The target is an FCP1 homology domain-containing protein from Candidatus Roizmanbacteria.

Target sequence: MSLKTKKRVNVNKILRVGFDLDGVLLYNPARIARPIIVFFKKKFLPKEEKKFHLPKNKLQKFIWWLLHKSSFKSAAGIQEIYRLVKENKIEAYIVSARYESLKKDFENWINKIEARKYFTGIYYNNNNEQPHLFKEQVIKKLNIDIFVEDNWDIVNHLSKNTKAKIYWIYNLLDRNIKFKNRFPNLVKAVKKLI

Starting minibinder sequence: MTIDYRKATPEELFDYIVAYDQGKIEAEESQVVEAFGALLRFFKREAKGEKQKAAVKEAYENILKDFDPEDRALVREVYNE

Structure prediction before any mutation:
Amino acid sequence: MSLKTKKRVNVNKILRVGFDLDGVLLYNPARIARPIIVFFKKKFLPKEEKKFHLPKNKLQKFIWWLLHKSSFKSAAGIQEIYRLVKENKIEAYIVSARYESLKKDFENWINKIEARKYFTGIYYNNNNEQPHLFKEQVIKKLNIDIFVEDNWDIVNHLSKNTKAKIYWIYNLLDRNIKFKNRFPNLVKAVKKLI
Amino acid sequence: MTIDYRKATPEELFDYIVAYDQGKIEAEESQVVEAFGALLRFFKREAKGEKQKAAVKEAYENILKDFDPEDRALVREVYNE
């Protein structure tokens, strides 16, 4: 019998899971609001008034309300990631392709969600590389087993160019794209990990 | 969680869709799709004059294309109530 079959070759190795920050660990209602805003803002709000605008009817009031809803917040499902890490079921990594100009805001979010306490590694696009190529490089370097991503173009690229299983967080408005490991939100994606 | 999309305000409809999309509530996706249809119907009902009505119809047709075929049927049904 060979020592190669001992615990070191254990098929229960901890699953290495990478997560994008924007659109995965951070949620922004703009992903629902933007199609509405893009088509309706110009048609239903006065253009020539640069001063303070007071909405006058139900439609203008709603569009004004929508414009004020767009801000990042932590996504539901982060607590489950932390539980899986504490139970030694996964090693979690953050891989953000944000450009260098947004690094301070990135660090603020890393602190706010206490990411250094739970994530084994945090990787940032310091050299302003193309997002899909930066993520591909990090996934390969770390031997990531599963990578969680919301951007379809990046999902499509990574699924074709890495050995990692790609979990796509789709939105209601792009469900017509068929993909094996697609999920409506982070909560559902994380539940699939176990 | 459920919503009565026929009685809900557009703000309530949007918040319901976002809560599901964000993963804060459990809901049947068909109900979430119905809520989105009701949001589009709100724009249809509030449009005044030919310019606004044309804009709403154009937006509706463009947004509708982003849904799965089954969801399109449901959105269309609610939108035309």
């Amino acid at each position: 019998m060979s020592l190669k079959t001992k615990k070191r070759v254990n098929v229960n190795k901890i699953l290495r899971v990478g997560f994008d920050l924007d659109g995965v660990l951070l949620y922004n209602p703009a992903r629902i609001a933007r199609p509405i805003i893009v088509f309706f803002k110009k048609k239903f709000l006065p253009k020539e008034e640069k001063k303070f605008h007071l909405p006058k009817n139900k439609l203008q009031k709603f569009i004004w309300w929508l414009l004020h809803k767009s801000s990042f917040k932590s996504a539901a499902g982060i607590q489950e990631i932390y539980r899986l890490v504490k139970e030694n079921k996964i090693e979690a990594y953050i891989v953000s392709a944000r450009y260098e100009s947004l690094k301070k805001d990135f660090e603020n979010w890393i602190n706010k969600i206490e990411a250094r306490k739970y994530f084994t590694g945090i990787y940032y696009n310091n050299n302003n590389e193309q997002p899909h190529l930066f993520k591909e490089q990090v996934i390969k370097k770390l031997n990531i087993d599963i990578f969680v991503e919301d951007n379809w173009d990046i999902v499509n690229h990574l699924s074709k160019n890495t050995k990692a299983k790609i979990y796509w967080i789709y939105n209601l408005l792009d469900r017509n794209i068929k993909f094996k490991n697609r999920f409506p939100n982070l909560v559902k994606a994380v539940k699939k990990l176990i | 969680m459920t919503i009565d999309y026929r009685k809900a305000t557009p703000e309530e409809l949007f918040d319901y869709i976002v809560a599901y999309d964000q993963g804060k509530i459990e809901a049947e996706e068909s109900q979430v799709v119905e809520a989105f249809g009701a949001l589009l119907r709100f724009f249809k009902r509030e449009a005044k004059g030919e310019k606004q009505k044309a804009a709403v119809k154009e937006a509706y047709e463009n947004i509708l294309k982003d849904f799965d075929p089954e969801d399109r049927a449901l959105v269309r049904e609610v939108y035309n109530e």

Every structure and binding outcome here comes from computation, not from experiment.

Introducing E to L at position 11 and V to Y at position 56 into the binder lowers its predicted affinity. Originally, E11 in helix 1 rests against target F62 and W65, and V56 in helix 3 against target F40 and F44. The mutant cannot be placed reliably on the target, so neither mutation can be singled out. The starting sequence remains the working design.

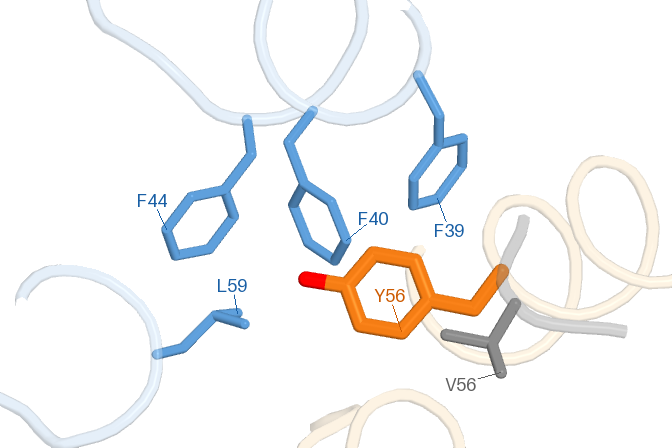
V to Y at position 56 near target F39, F40, F44 and L59, with the old side chain gray, the new one orange and target residues blue. Each close-up shows one of several predicted models, with close polar atoms joined by dashes; the text follows the consensus of the predictions, so the two can differ.

F to L at position 36 likely makes the binder looser than the working design. The ring of F36, in helix 2, lies against target L172 and L173, whereas leucine finds no lasting partner, perhaps because it has less reach. F36 stays.

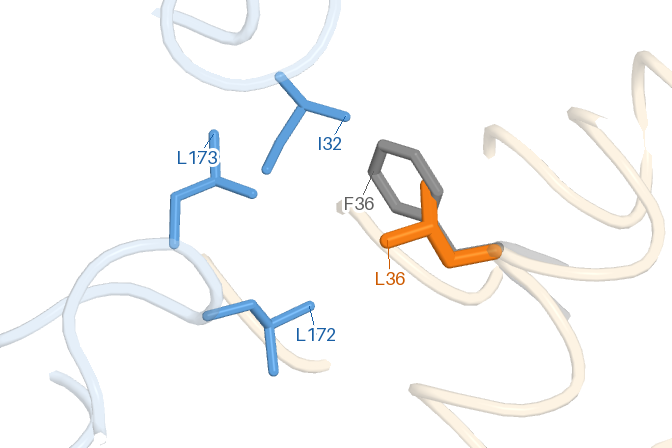
F to L at position 36, with target I32, L172 and L173.

Bearing E to D at position 11 and F to Q at position 42, the binder is predicted to bind less strongly. The mutations shorten the side chain facing target F62 and W65 and remove a helix 2 ring from target K58, L59 and F62. Both plausibly sacrifice nonpolar contact, but the mutant's placement is too uncertain to tell. Neither is kept.

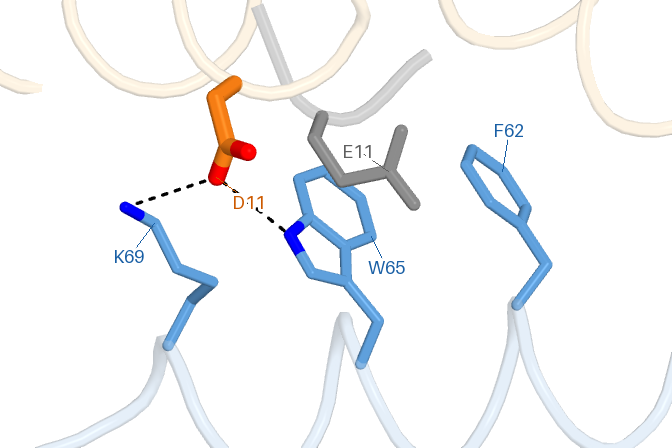
E to D at position 11, with target F62, W65 and K69.

When V to A at position 18 is introduced, the modelled complex is weaker. Valine in helix 1 nestles against target Y27, P29 and I32, while alanine only grazes Y27. The lost packing appears to matter in this background, and valine stays.

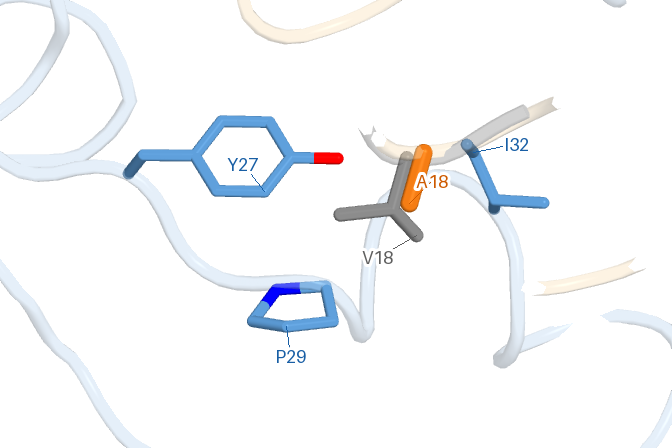
V to A at position 18, with target Y27, P29 and I32.

Introducing E to F at position 46 leaves predicted affinity about the same. Glutamate in helix 2 lies along target K58 and L59, and the ring meets only K58, so its added hydrophobic surface finds no new partner. The working design is unchanged.

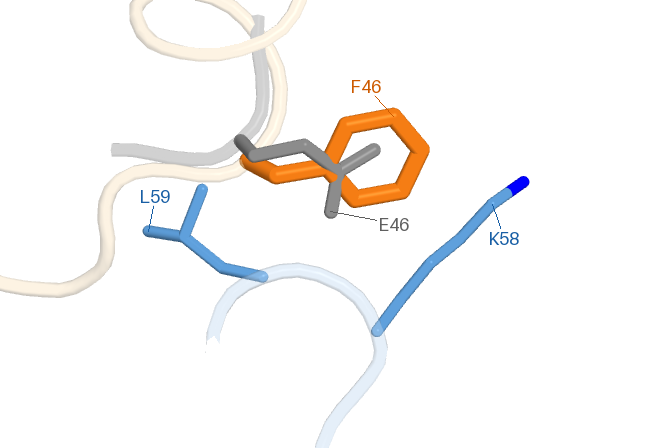
E to F at position 46, with target K58 and L59.

E to Y at position 26 likely makes the binder neither tighter nor looser. This loop residue trades a salt bridge with target K188 for a glancing touch, suggesting that the charge pair contributes little. E26 is retained.

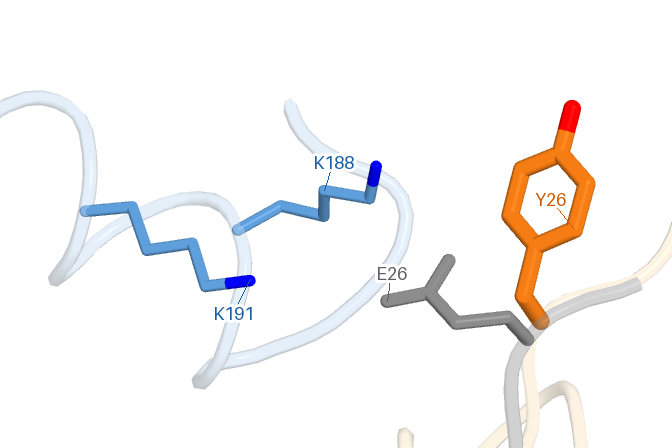
E to Y at position 26, with target K188 and K191.

Bearing F to Y at position 36 and F to L at position 43, the binder is predicted to bind more strongly. The ring at 36 shifts from target L172 and L173 to I36. Further along helix 2, the smaller L43 keeps target F40, L59 and F62 but releases I36 and I63, while helix 3 sheds some contacts. Helix 2 may seat better, though neither mutation can take the credit alone. Both enter the working design.

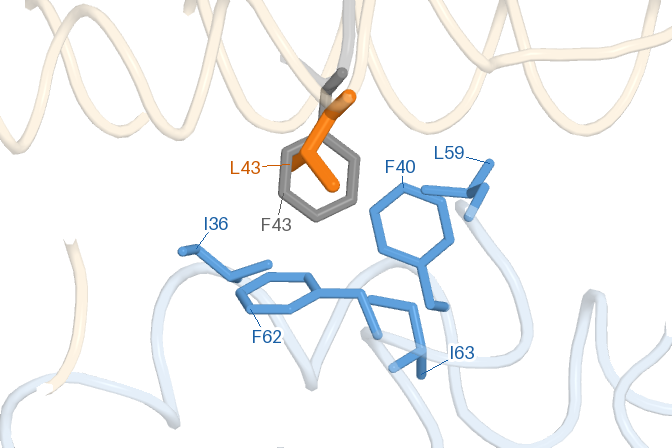
F to L at position 43, with target I36, F40, L59, F62 and I63.

When V to Y at position 18 is introduced, the modelled complex is much weaker. Tyrosine keeps target Y27 and P29 and forms a hydrogen bond to K73, but it leaves I32, and binder F14 loses target P29. The bulky ring probably disturbs the packing of helix 1, and it is discarded.

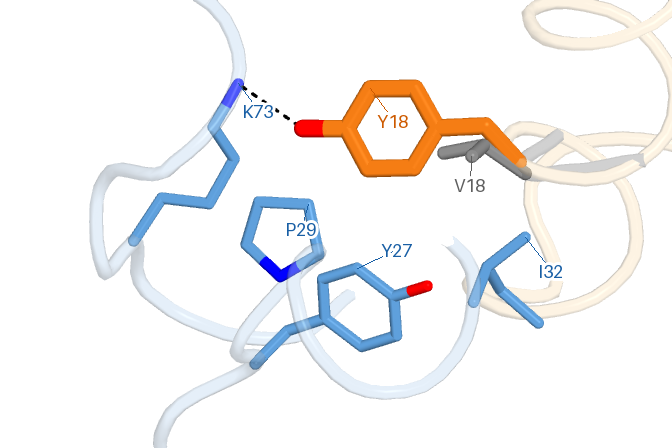
V to Y at position 18, with target Y27, P29, I32 and K73.

Introducing Q to N at position 22 raises predicted affinity. At the end of helix 1, the shorter amide still touches target Y27 and adds a hydrogen bond to the backbone of target A76. That bond may explain the gain, which comes even as binder E29 lets go of target Y170 and R175. N22 is carried forward.

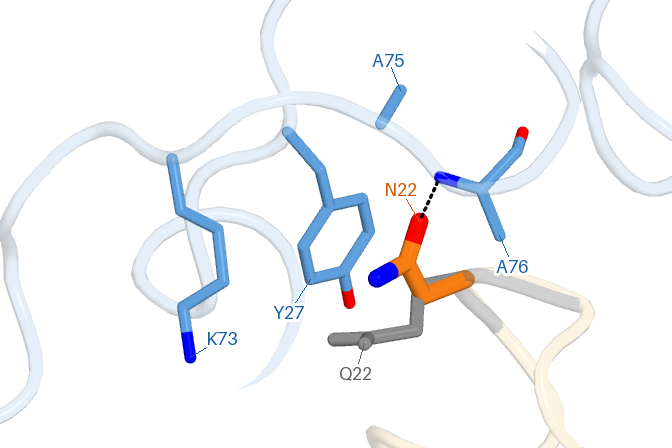
Q to N at position 22, with target Y27, K73, A75 and A76.

F to L at position 14, together with Q to D at position 52, likely makes the binder looser. In helix 1, leucine retains target W65, L66 and K69 but no longer reaches P29, I32 and A33. In helix 3, aspartate keeps target L59 and loses F44. Removal of the ring is a plausible cause, though this mutant cannot separate the mutations. The pair is dropped.

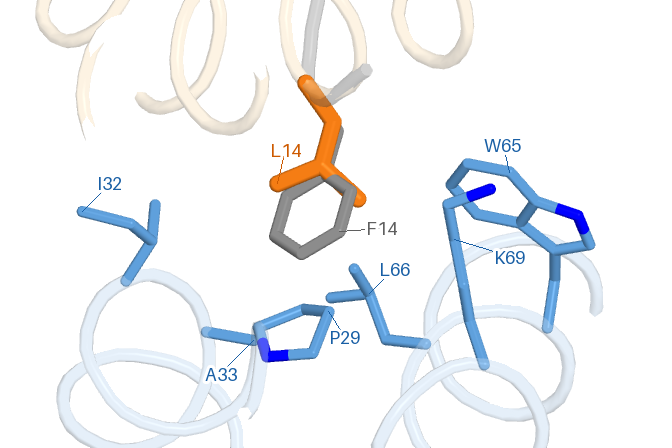
F to L at position 14, with target P29, I32, A33, W65, L66 and K69.

Bearing E to S at position 46, the binder is expected to bind with much the same strength. Serine keeps target L59 and gives up K58. Since phenylalanine also makes little difference, this position seems tolerant of both size and charge. E46 remains.

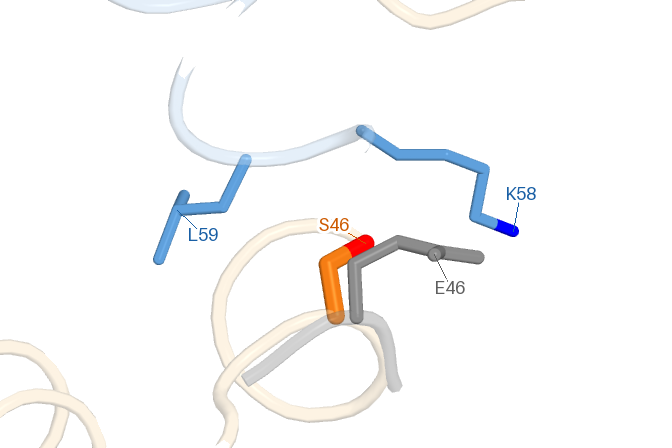
E to S at position 46, with target K58 and L59.

When V to A at position 18 is introduced into the current working design, the modelled complex is essentially no different in strength. Alanine again loses target I32 and only brushes Y27 and P29. This time binder E29 regains target Y170 and R175, which may compensate. The cost of a mutation evidently depends on its background, and V18 stays.

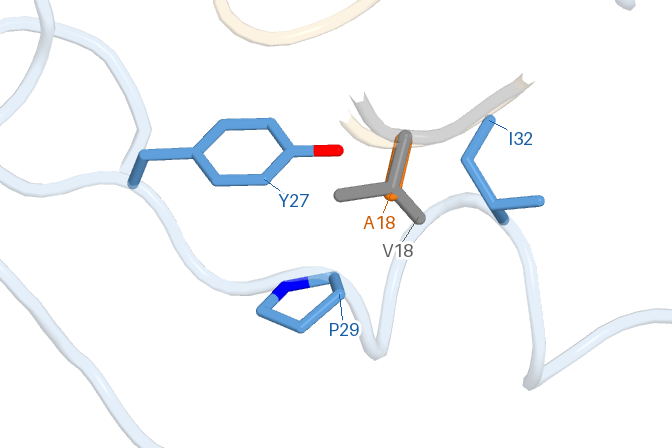
V to A at position 18, with target Y27, P29 and I32.

Introducing I to F at position 63 sharply lowers predicted affinity. Both side chains reach from helix 3 to target P35 and I36, so the contacts do not explain the drop. A rigid ring may fit poorly where a branched chain sits well. Isoleucine is retained.

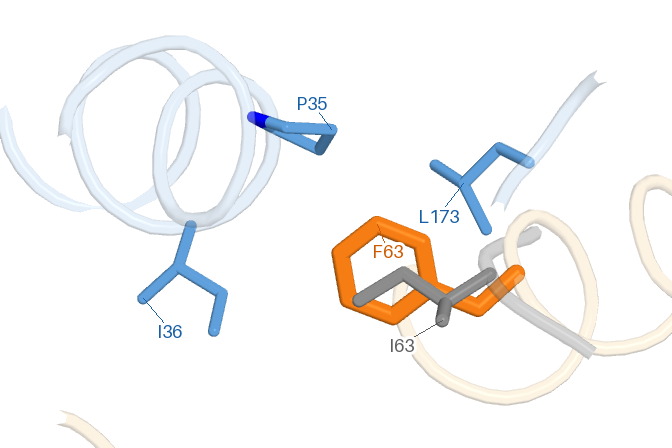
I to F at position 63, with target P35, I36 and L173.

Q to D at position 52, on its own, likely makes the binder tighter. Aspartate again keeps target L59 and loses F44, while binder E29 and D71 form salt bridges with target R175. Those bridges also appear in weaker mutants, so the cause is unclear. D52 joins the working design, and its benefit points to L14 as the liability in the earlier pair.

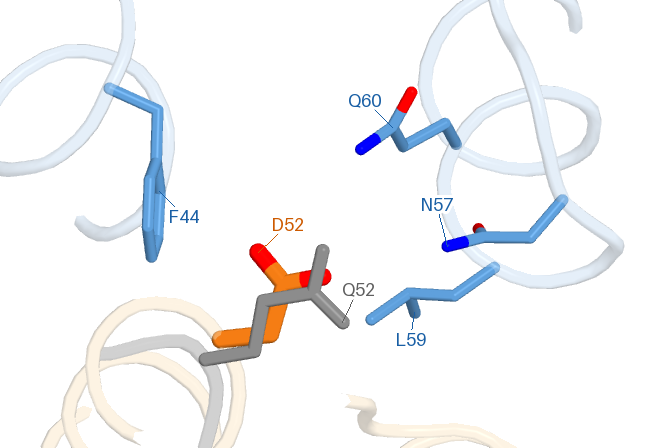
Q to D at position 52, with target F44, N57, L59 and Q60.

Bearing A to Y at position 47, the binder is predicted to bind less strongly. The loop alanine scarcely reaches target L59, and tyrosine settles against it. However, binder L43 moves from target L59 and F62 to I36, and binder A55 loses target F40. The new contact seems to displace more useful ones, so A47 stays.

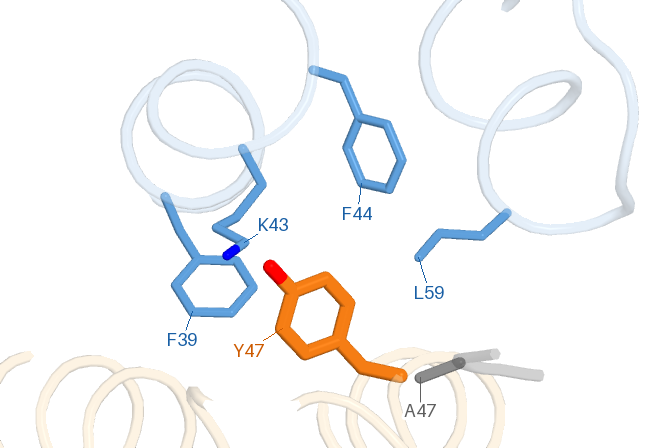
A to Y at position 47, with target F39, K43, F44 and L59.

When F to W at position 67 is introduced, the modelled complex is about as tight as before. The loop phenylalanine covers target L172 and L173, whereas tryptophan meets only L173. The larger ring is tolerated but is not adopted.

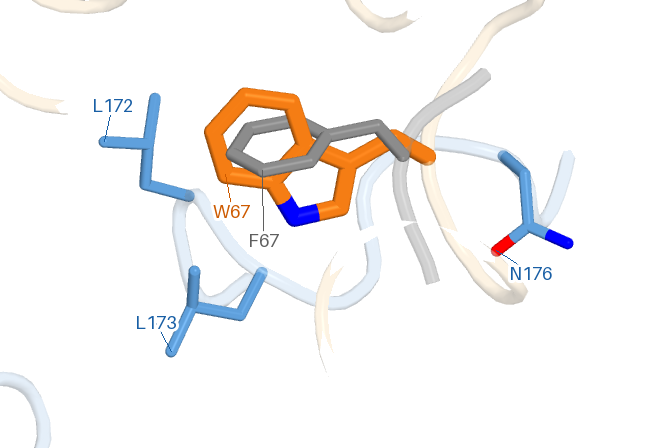
F to W at position 67, with target L172, L173 and N176.

Introducing F to W at position 14 and Y to M at position 36 greatly lowers predicted affinity. Tryptophan keeps the old ring's partners except target K69, but binder D15 loses its salt bridge to that lysine and binder V18 loses target I32. Y36, by now against target L172 and L173, gives way to a methionine that only skims target I32. Crowding in helix 1 and lost packing in helix 2 may both contribute, and neither mutation is kept.

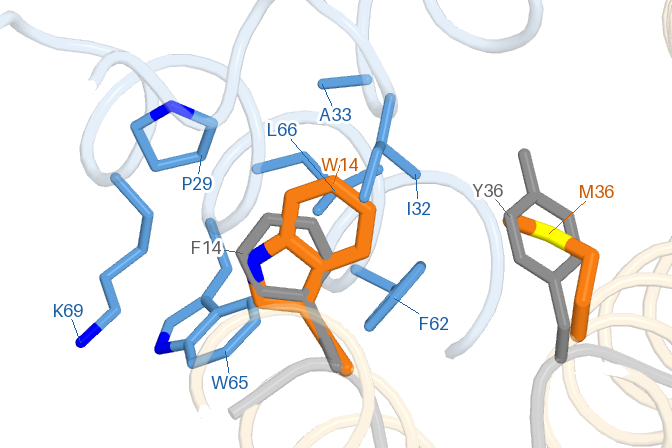
F to W at position 14 and Y to M at position 36, with target P29, I32, A33, F62, W65, L66 and K69.

The best design carries Y36, L43, N22 and D52. It is predicted to bind far more strongly than the start, through a confidently modelled interface.

Final sequence: MTIDYRKATPEELFDYIVAYDNGKIEAEESQVVEAYGALLRFLKREAKGEKDKAAVKEAYENILKDFDPEDRALVREVYNE

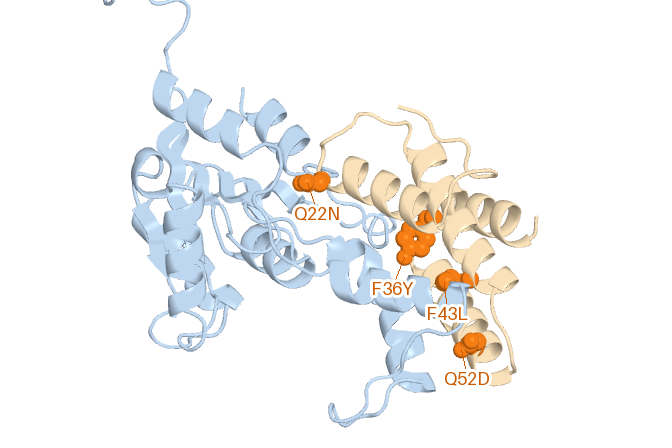
The whole final complex, with the target pale blue, the binder pale orange and side chains that differ from the start as orange spheres.

The predictions favor a binder that meets this target's hydrophobic surface with closely sized side chains. In helix 1, that means phenylalanine at 14, spanning target P29, I32, A33, W65 and L66, and compact valine at 18. In helix 2, they favor tyrosine at 36, against target L172 and L173, paired with leucine at 43, against target L59 and F62. In helix 3, they favor aspartate at 52 and branched isoleucine at 63.

Polar contacts surround this core. Asparagine is preferred at 22, where it reaches the target backbone. Binder D15 pairs with target K69, binder D21 with target R31, and binder E29 and D71 with target R175, although no mutant tests these directly. Positions 26, 46 and 67 tolerate the replacements tried.

The predictions disfavor bulky rings at 18, 47 and 63, and leucine in place of the ring at 14 or 36. A new contact appears to be worth little if it unsettles the packing beside it.